# A nanobody against an MSP domain-containing protein

The target is an MSP domain-containing protein from Heligmosomoides polygyrus.

Target sequence: MPFKIEPAEVTLPAAGGQSTHQLQNNTDKKMMFKVKSSNNDEYRVKPVFGFIEPTGNASIEVIRLNGAPCNDRLVVQFAPAPSDATDAKEAFGKVEEPMAMFTINLTAT

Starting nanobody, numbered sequentially along the chain: QVQLQESGGGLVQAGGSLTLSCAVSGLDSNVQGIGWFRQAPGKEREFVAAILRSDGGLYYTDSVKGRFTISRDNAKNTVFLQMNSLKPEDTAVYYCAAWGNVYDSDGKQPRLRKYWGQGTQVTVSS

Predicted complex (target, then binder):
């Protein structure tokens, strides 16, 4: 698998909580990622853009705010990083199609 | 289209009780939850209580657990909030709400949609 997210699902208290997810780059190329949330009212993600070195990992933190329970999703997109890129948000602005997309399932109880 | 109409707000003394009602119509299949939020003066709107449509599960914010009970009359599409042991800090505008994730544009990622009623004032005097 060229990319892996671990864990790819989480259950957090509706009142609030936090989880950490590892984004694994199992390729020999520098990659960049972008995270989108279906629910920006109750979830915050840090960071939402970043780079991952060849064969490396990056961490994202998912922060649940107190709010209504719902089944929600994060979508993580991966794309090759341009060799001269220093800002993943700017570099992602030039991407027409990501190389891969993964879902993190979010449940609140 | 989803419509939510609250009723039952008013003035009540601390320690007292009040029942809010919400008439619900026009729910689509994307709605996952129905319930109540509140907004105190100078504060952001906060979640209070919910019923999930999938299994009828009941959820409450910590500050109201044991005091508030959410319930539903399925035949009439009415949602109730029974508020007991009221405190001055429960003073707020209470909103009926419905929410769920909706696929709209290209279908790649759902997006949360929330629907709101007009709100009903609850004032708890000390």
């Amino acid at each position: 698998m060229p990319f892996k997210i671990e864990p790819a699902e989480v259950t957090l208290p509706a009142a609030g909580g936090q989880s950490t997810h590892q984004l694994q780059n199992n390729t020999d190329k520098k990659m960049m990622f972008k995270v989108k949330s279906s629910n920006n009212d109750e979830y915050r993600v840090k960071p939402v853009f970043g780079f991952i070195e060849p064969t490396g990992n990056a961490s994202i933190e998912v922060i649940r705010l107190n709010g209504a329970p719902c089944n929600d999703r994060l979508v993580v997109q991966f794309a090759p990083a341009p060799s001269d890129a220093t800002d993943a948000k700017e570099a992602f602005g030039k991407v027409e199609e990501p190389m891969a997309m993964f879902t993190i399932n979010l449940t609140a109880t | 289209q989803v419509q939510l109409q609250e009723s039952g707000g008013g003035l009540v003394q601390a320690g007292g009780s009040l029942t809010l009602s919400c008439a619900v119509s026009g729910l689509d299949s994307n709605v996952q939850g129905i319930g109540w939020f509140r907004q105190a003066p100078g504060k952001e709107r906060e979640f209070v209580a919910a019923i999930l449509r999938s299994d009828g599960g009941l959820y409450y914010t910590d500050s109201v657990k044991g005091r508030f009970t959410i319930s539903r009359d399925n035949a009439k599409n009415t949602v109730f909030l029974q508020m007991n042991s009221l405190k001055p800090e429960d003073t707020a505008v209470y909103y009926c709400a419905a929410w769920g994730n909706v696929y709209d544009s290209d279908g790649k990622q759902p997006r949360l949609r929330k629907y709101w009623g007009q709100g009903t004032q609850v004032t708890v005097s000390s």

Every structure and binding effect here is computed, and nothing has been measured.

1. We mutate the nanobody's Trp99 to Glu and Gln109 to Val, both in CDR3, and get a large predicted loss. In the parent, our starting design, Trp99 rests against target Ala68 and Cys70 and hydrogen-bonds to the Pro69 backbone, while Gln109 bonds to the backbone of target Lys36. The variant has no reliable binding mode, perhaps because neither replacement can donate those side-chain bonds.

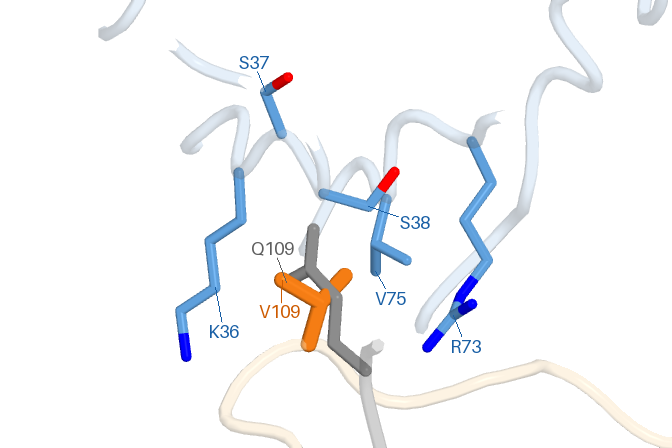
Gln109 to Val near target Lys36 and Val75, with the old side chain gray, the new one orange and target residues blue. In every panel, a dashed line is a polar contact in that particular model; the description keeps to bonds found in a majority of the models.

2. Gln32 to Gly in CDR1, with Gly100 to His and Gln109 to Asp in CDR3, ranks far worse. Gln32 bonds to the backbone of target Asn71, which glycine has no side chain to reach, and histidine adds bulk where Gly100 grazes target Cys70. The variant's placement is uncertain, so these remain possible causes.

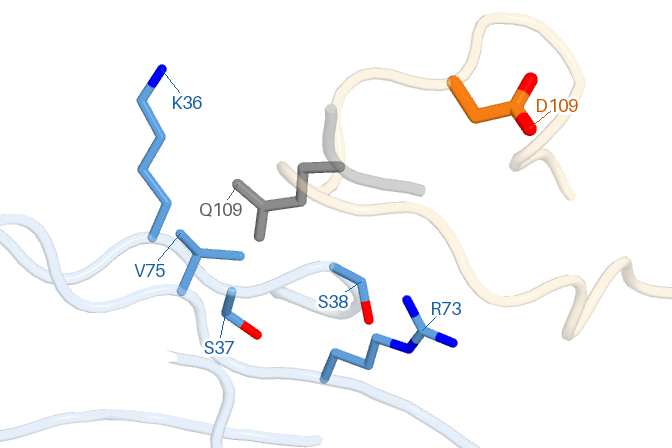
Gln109 to Asp beside target Lys36, Ser38 and Val75.

3. Within CDR3, Gly100 to Asp and Leu112 to Ile are predicted to impair binding severely. Leu112 pairs backbones with target Ser38 and lies against Asn39 and Asp41. No dependable complex emerges; isoleucine's branching might disturb that pairing, or aspartate might be unwelcome near acidic target residues.

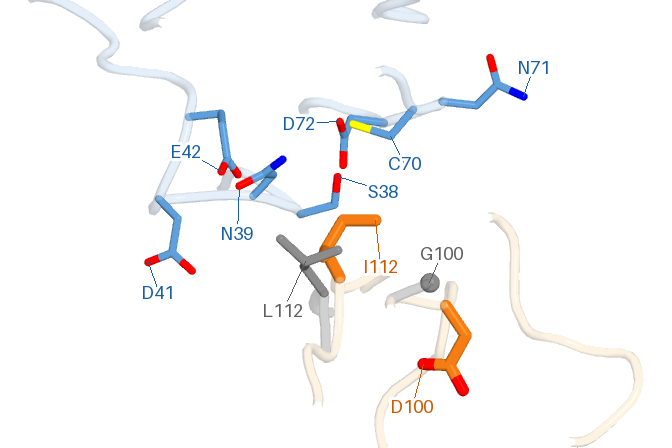
Leu112 to Ile and Gly100 to Asp, with target Ser38, Asn39 and Cys70.

4. Combining Ala50 to Asp in CDR2 with Trp99 to Tyr and Leu112 to Tyr brings a large predicted loss. Ala50 meets the nonpolar ring of target Pro69, a poor neighbor for a charge. Both tyrosines also reshape contacting side chains, and without a trustworthy model we cannot separate the effects.

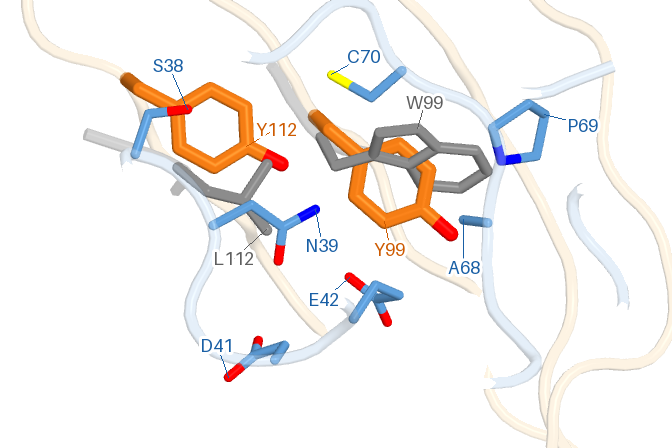
Leu112 to Tyr and Trp99 to Tyr, with target Ser38, Ala68 and Pro69.

5. With Ser54 to Ile in CDR2 and Asn101 to Leu in CDR3, the variant ranks worse. Ser54 has no consistent target contact, whereas Asn101 hydrogen-bonds to target Ser38, Asp72 and the Asn71 backbone. Leucine cannot make those bonds, but the binding mode is unresolved and either mutation could be responsible.

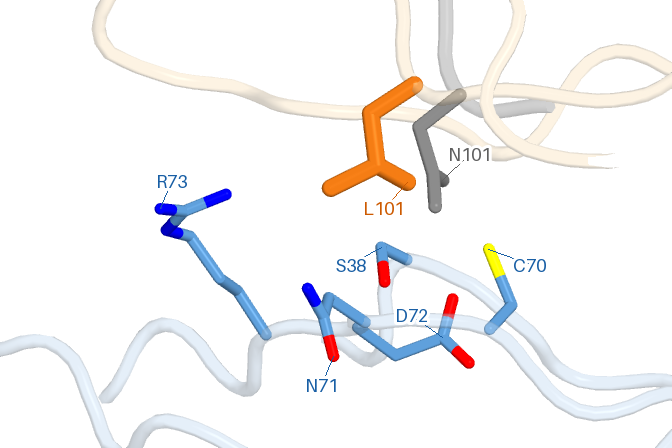
Asn101 to Leu among target Ser38, Asn71 and Asp72.

6. Next come Leu52 to Ile and Tyr59 to Ile in CDR2, plus Gln109 to Ser, for a steep predicted loss. Leu52 and Tyr59 both lean on target Pro69, with Tyr59 also reaching target Thr109. The variant finds no convincing fit. The isoleucines may cradle the proline poorly, or serine may fall short of target Lys36.

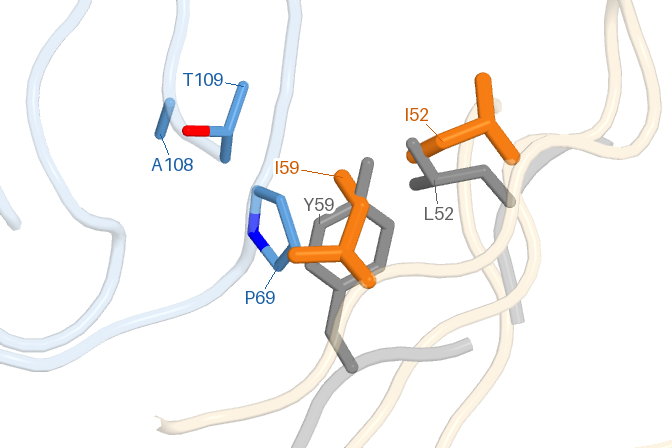
Tyr59 to Ile and Leu52 to Ile beside target Pro69 and Thr109.

7. Tyr59 to Val, paired with Pro110 to His in CDR3, is predicted to impair binding. Valine keeps the tyrosine's target partners, but histidine retains only Ser38 where proline also touched Arg73. Although the framework picks up contacts, Gln32 loses its bond to target Asn71 and Asn101 its bond to target Ser38, suggesting a cost beyond the mutated sites.

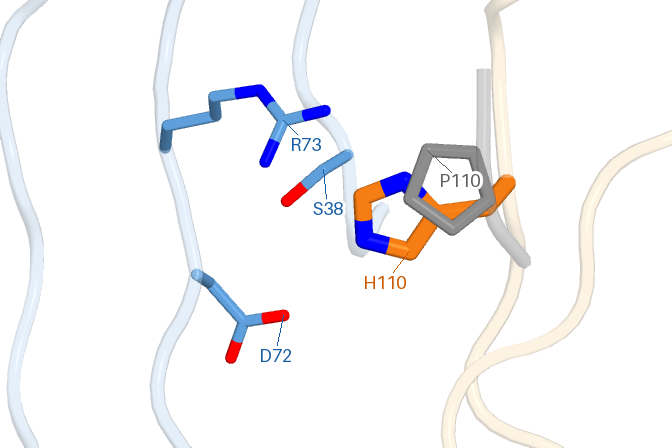
Pro110 to His with target Ser38, Asp72 and Arg73.

8. A variant carrying Leu52 to Pro, Tyr59 to Phe and Gly100 to Ser ranks far worse. It cannot be placed with confidence. Phenylalanine preserves the ring facing target Pro69, but proline could distort CDR2, and serine could crowd the approach to target Cys70.

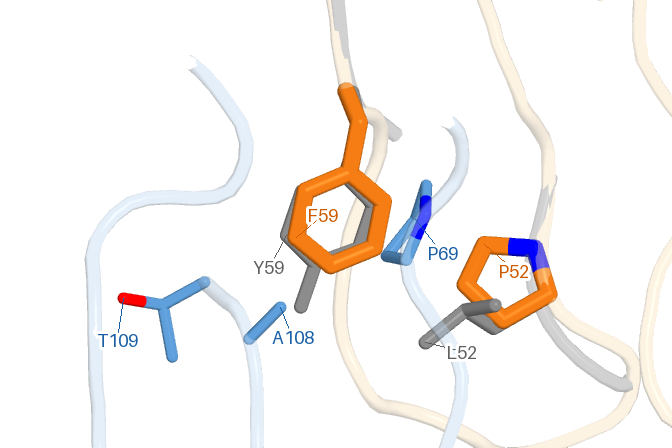
Tyr59 to Phe and Leu52 to Pro near target Pro69 and Thr109.

9. Changing Asn101 to Ser and Tyr103 to Val in CDR3 leaves predicted binding about the same. Serine still bonds to target Ser38 and Asp72, though not Asn71. Valine touches target Arg73 where tyrosine made a hydrogen bond. The lost bonds appear dispensable in this combination, and we keep the parent.

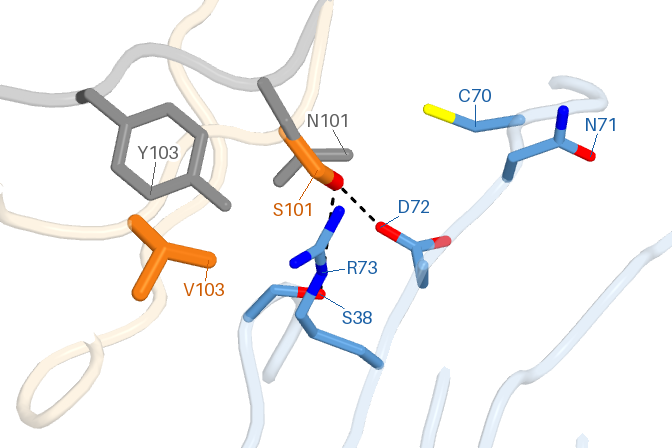
Asn101 to Ser and Tyr103 to Val, with target Ser38, Asp72 and Arg73.

10. Ala50 to Gly, Tyr59 to Arg and Trp99 to Met together give a large predicted loss. All the original side chains meet target Pro69. Removing a methyl group and aromatic rings plausibly dismantles its cradle, though there is no reliable complex to inspect.

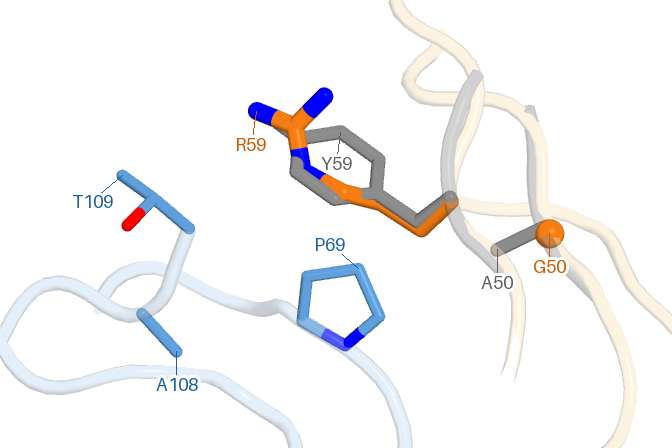
Tyr59 to Arg and Ala50 to Gly around target Pro69 and Thr109.

11. When we mutate Pro110 to Thr and Lys114 to His in CDR3, the ranking falls sharply. Lys114 forms salt bridges with target Asp41 and Glu42, which a shorter, mostly neutral histidine would struggle to maintain. Threonine may also loosen the loop beside target Arg73. The variant's placement remains uncertain.

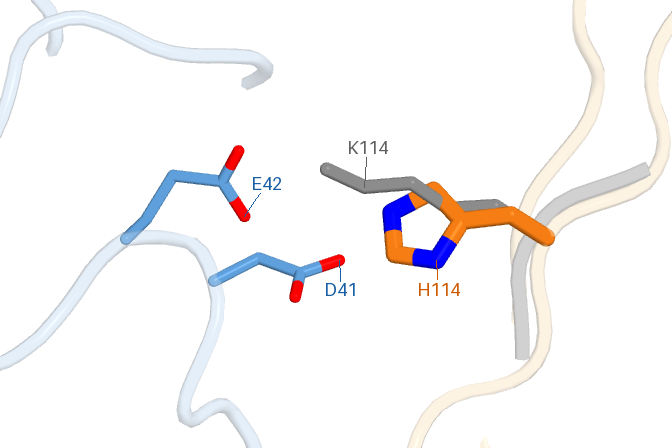
Lys114 to His opposite target Asp41 and Glu42.

12. Asn101 to Leu with Arg111 to Val, both in CDR3, yields a large predicted gain. Leucine gives up asparagine's hydrogen bonds and simply rests against target Asp72. Valine, like arginine, only brushes target Ser38, and Gln32 loses touch with target Cys70. These contacts do not explain the gain. Since Leu101 also appeared in variant 5, its partner mutation seems to matter. This variant becomes the parent.

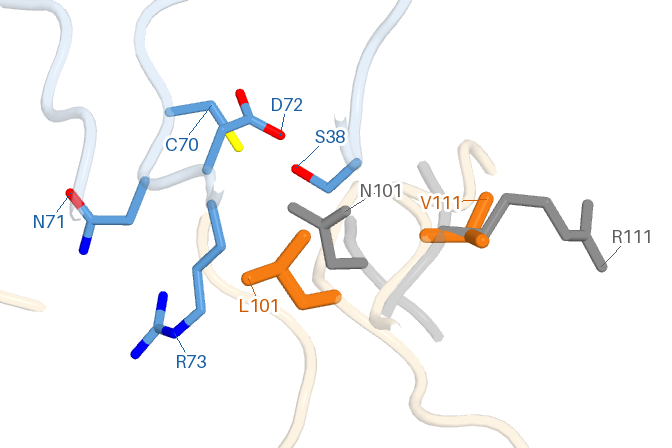
Asn101 to Leu and Arg111 to Val near target Ser38 and Asp72.

13. Gln32 to Glu, Pro110 to Tyr and Leu112 to Gln are predicted to impair binding greatly. The nanobody shifts, and Glu32 touches target Cys70 without the former bond to Asn71, perhaps because it lacks glutamine's amide donor. Tyr110 keeps target Arg73 but loses Ser38, while Gln112 preserves leucine's contacts with target Ser38 and Asn39.

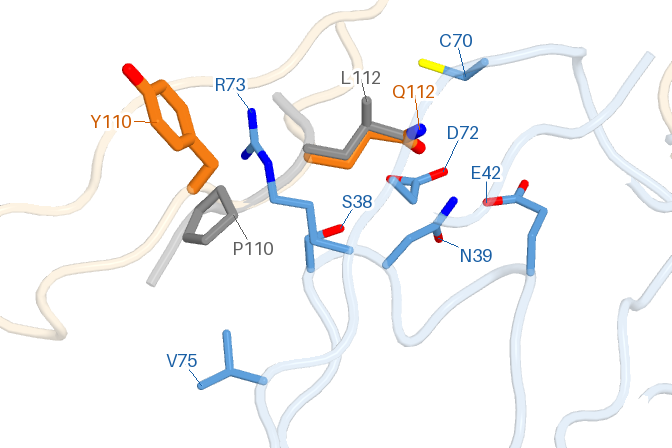
Leu112 to Gln and Pro110 to Tyr, with target Ser38, Asn39 and Arg73.

14. Val31 to Ile and Gln32 to Glu in CDR1, together with Gln109 to Glu, rank far worse. Val31 has no lasting target contact, Gln32 bonds to target Asn71, and Gln109 lies along target Lys36 and Val75. No credible complex forms in the prediction, so any attraction between glutamate and that lysine seems insufficient.

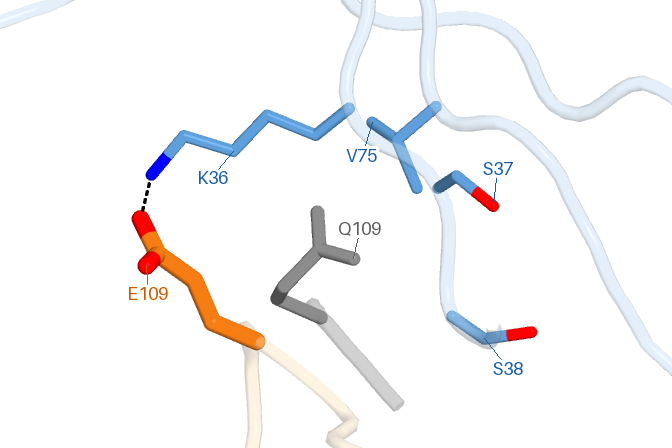
Gln109 to Glu beside target Lys36 and Val75.

15. For Trp99 to Phe with Leu101 to Gln, we see a large predicted loss. Phenylalanine stays aromatic but lacks the ring NH that can bond to the backbone of target Pro69. Glutamine changes the contact with target Asp72 as well, and the unresolved binding mode leaves the cause open.

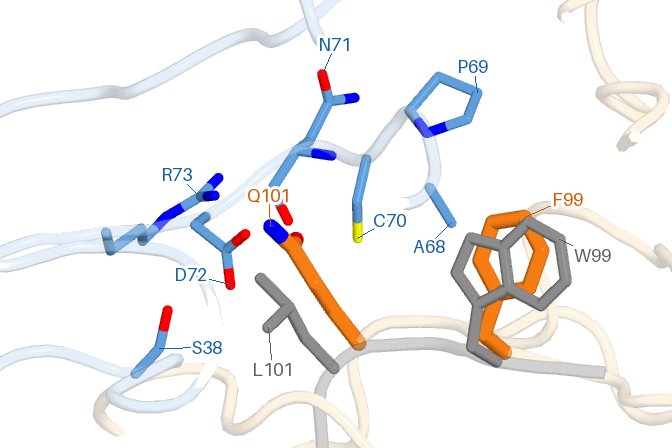
Leu101 to Gln and Trp99 to Phe, with target Ala68, Pro69 and Asp72.

16. Asp28 to Asn in CDR1, with Pro110 to Tyr and Leu112 to Gln, is predicted to improve binding. Position 28 stays clear of steady target contact, and Tyr110 lies against target Arg73, giving up Ser38. Gln112 keeps leucine's contacts and adds hydrogen bonds to target Asp72 and the Asn71 backbone, which suits its polar amide. The Gly107 backbone gains a bond to target Lys36, while Lys114 loses its bridge to target Asp41. Variant 13 shares both CDR3 mutations, so the difference lies in keeping Gln32, gaining Asn28, or both. We carry this variant forward.

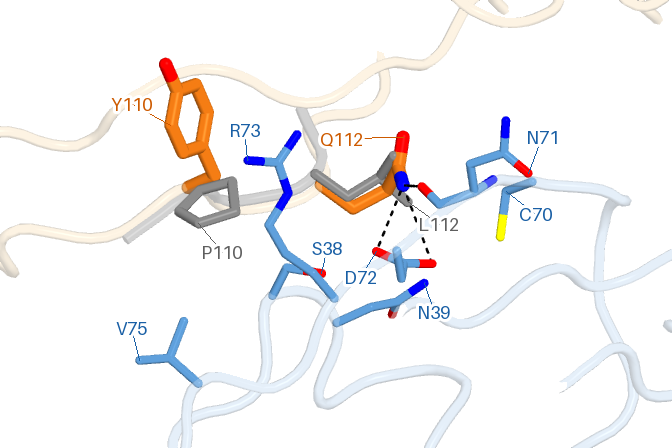
Leu112 to Gln and Pro110 to Tyr, with target Asn71, Asp72 and Arg73.

Variant 16 is the best overall, with a confidently modelled interface and a large predicted gain over the start. It carries Asp28 to Asn, Asn101 to Leu, Pro110 to Tyr, Arg111 to Val and Leu112 to Gln.

Final sequence: QVQLQESGGGLVQAGGSLTLSCAVSGLNSNVQGIGWFRQAPGKEREFVAAILRSDGGLYYTDSVKGRFTISRDNAKNTVFLQMNSLKPEDTAVYYCAAWGLVYDSDGKQYVQRKYWGQGTQVTVSS

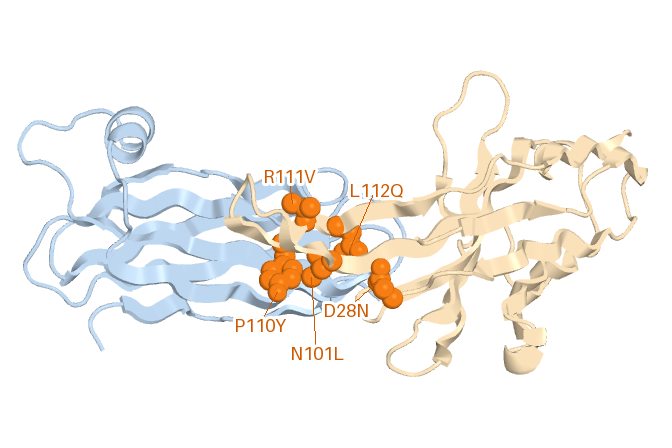
The final complex, with the target pale blue, the nanobody pale orange and mutated side chains as orange spheres.

So what does this target want? The predictions favor a nonpolar cradle for its Gly67 to Pro69 loop, built from the nanobody's framework Phe37 and Phe47 together with Ala50, Leu52, Tyr59 and Trp99. They favor neutral amides at nanobody positions 32 and 112 for target Asn71 and Asp72, with the backbone of 112 paired to target Ser38. Nanobody Gln109 lies along target Lys36, Tyr110 covers Arg73, and Lys114 supplies a positive charge for Glu42. Leu101 and Val111 are favored as a pair, for reasons the contacts leave unclear.

The predictions discourage replacing the nanobody's Trp99, Gln32, Gln109 or Gly100, and putting charge beside target Pro69. Every variant that does so ranks far worse, but each carries several mutations, so these cautions are inferences from combinations.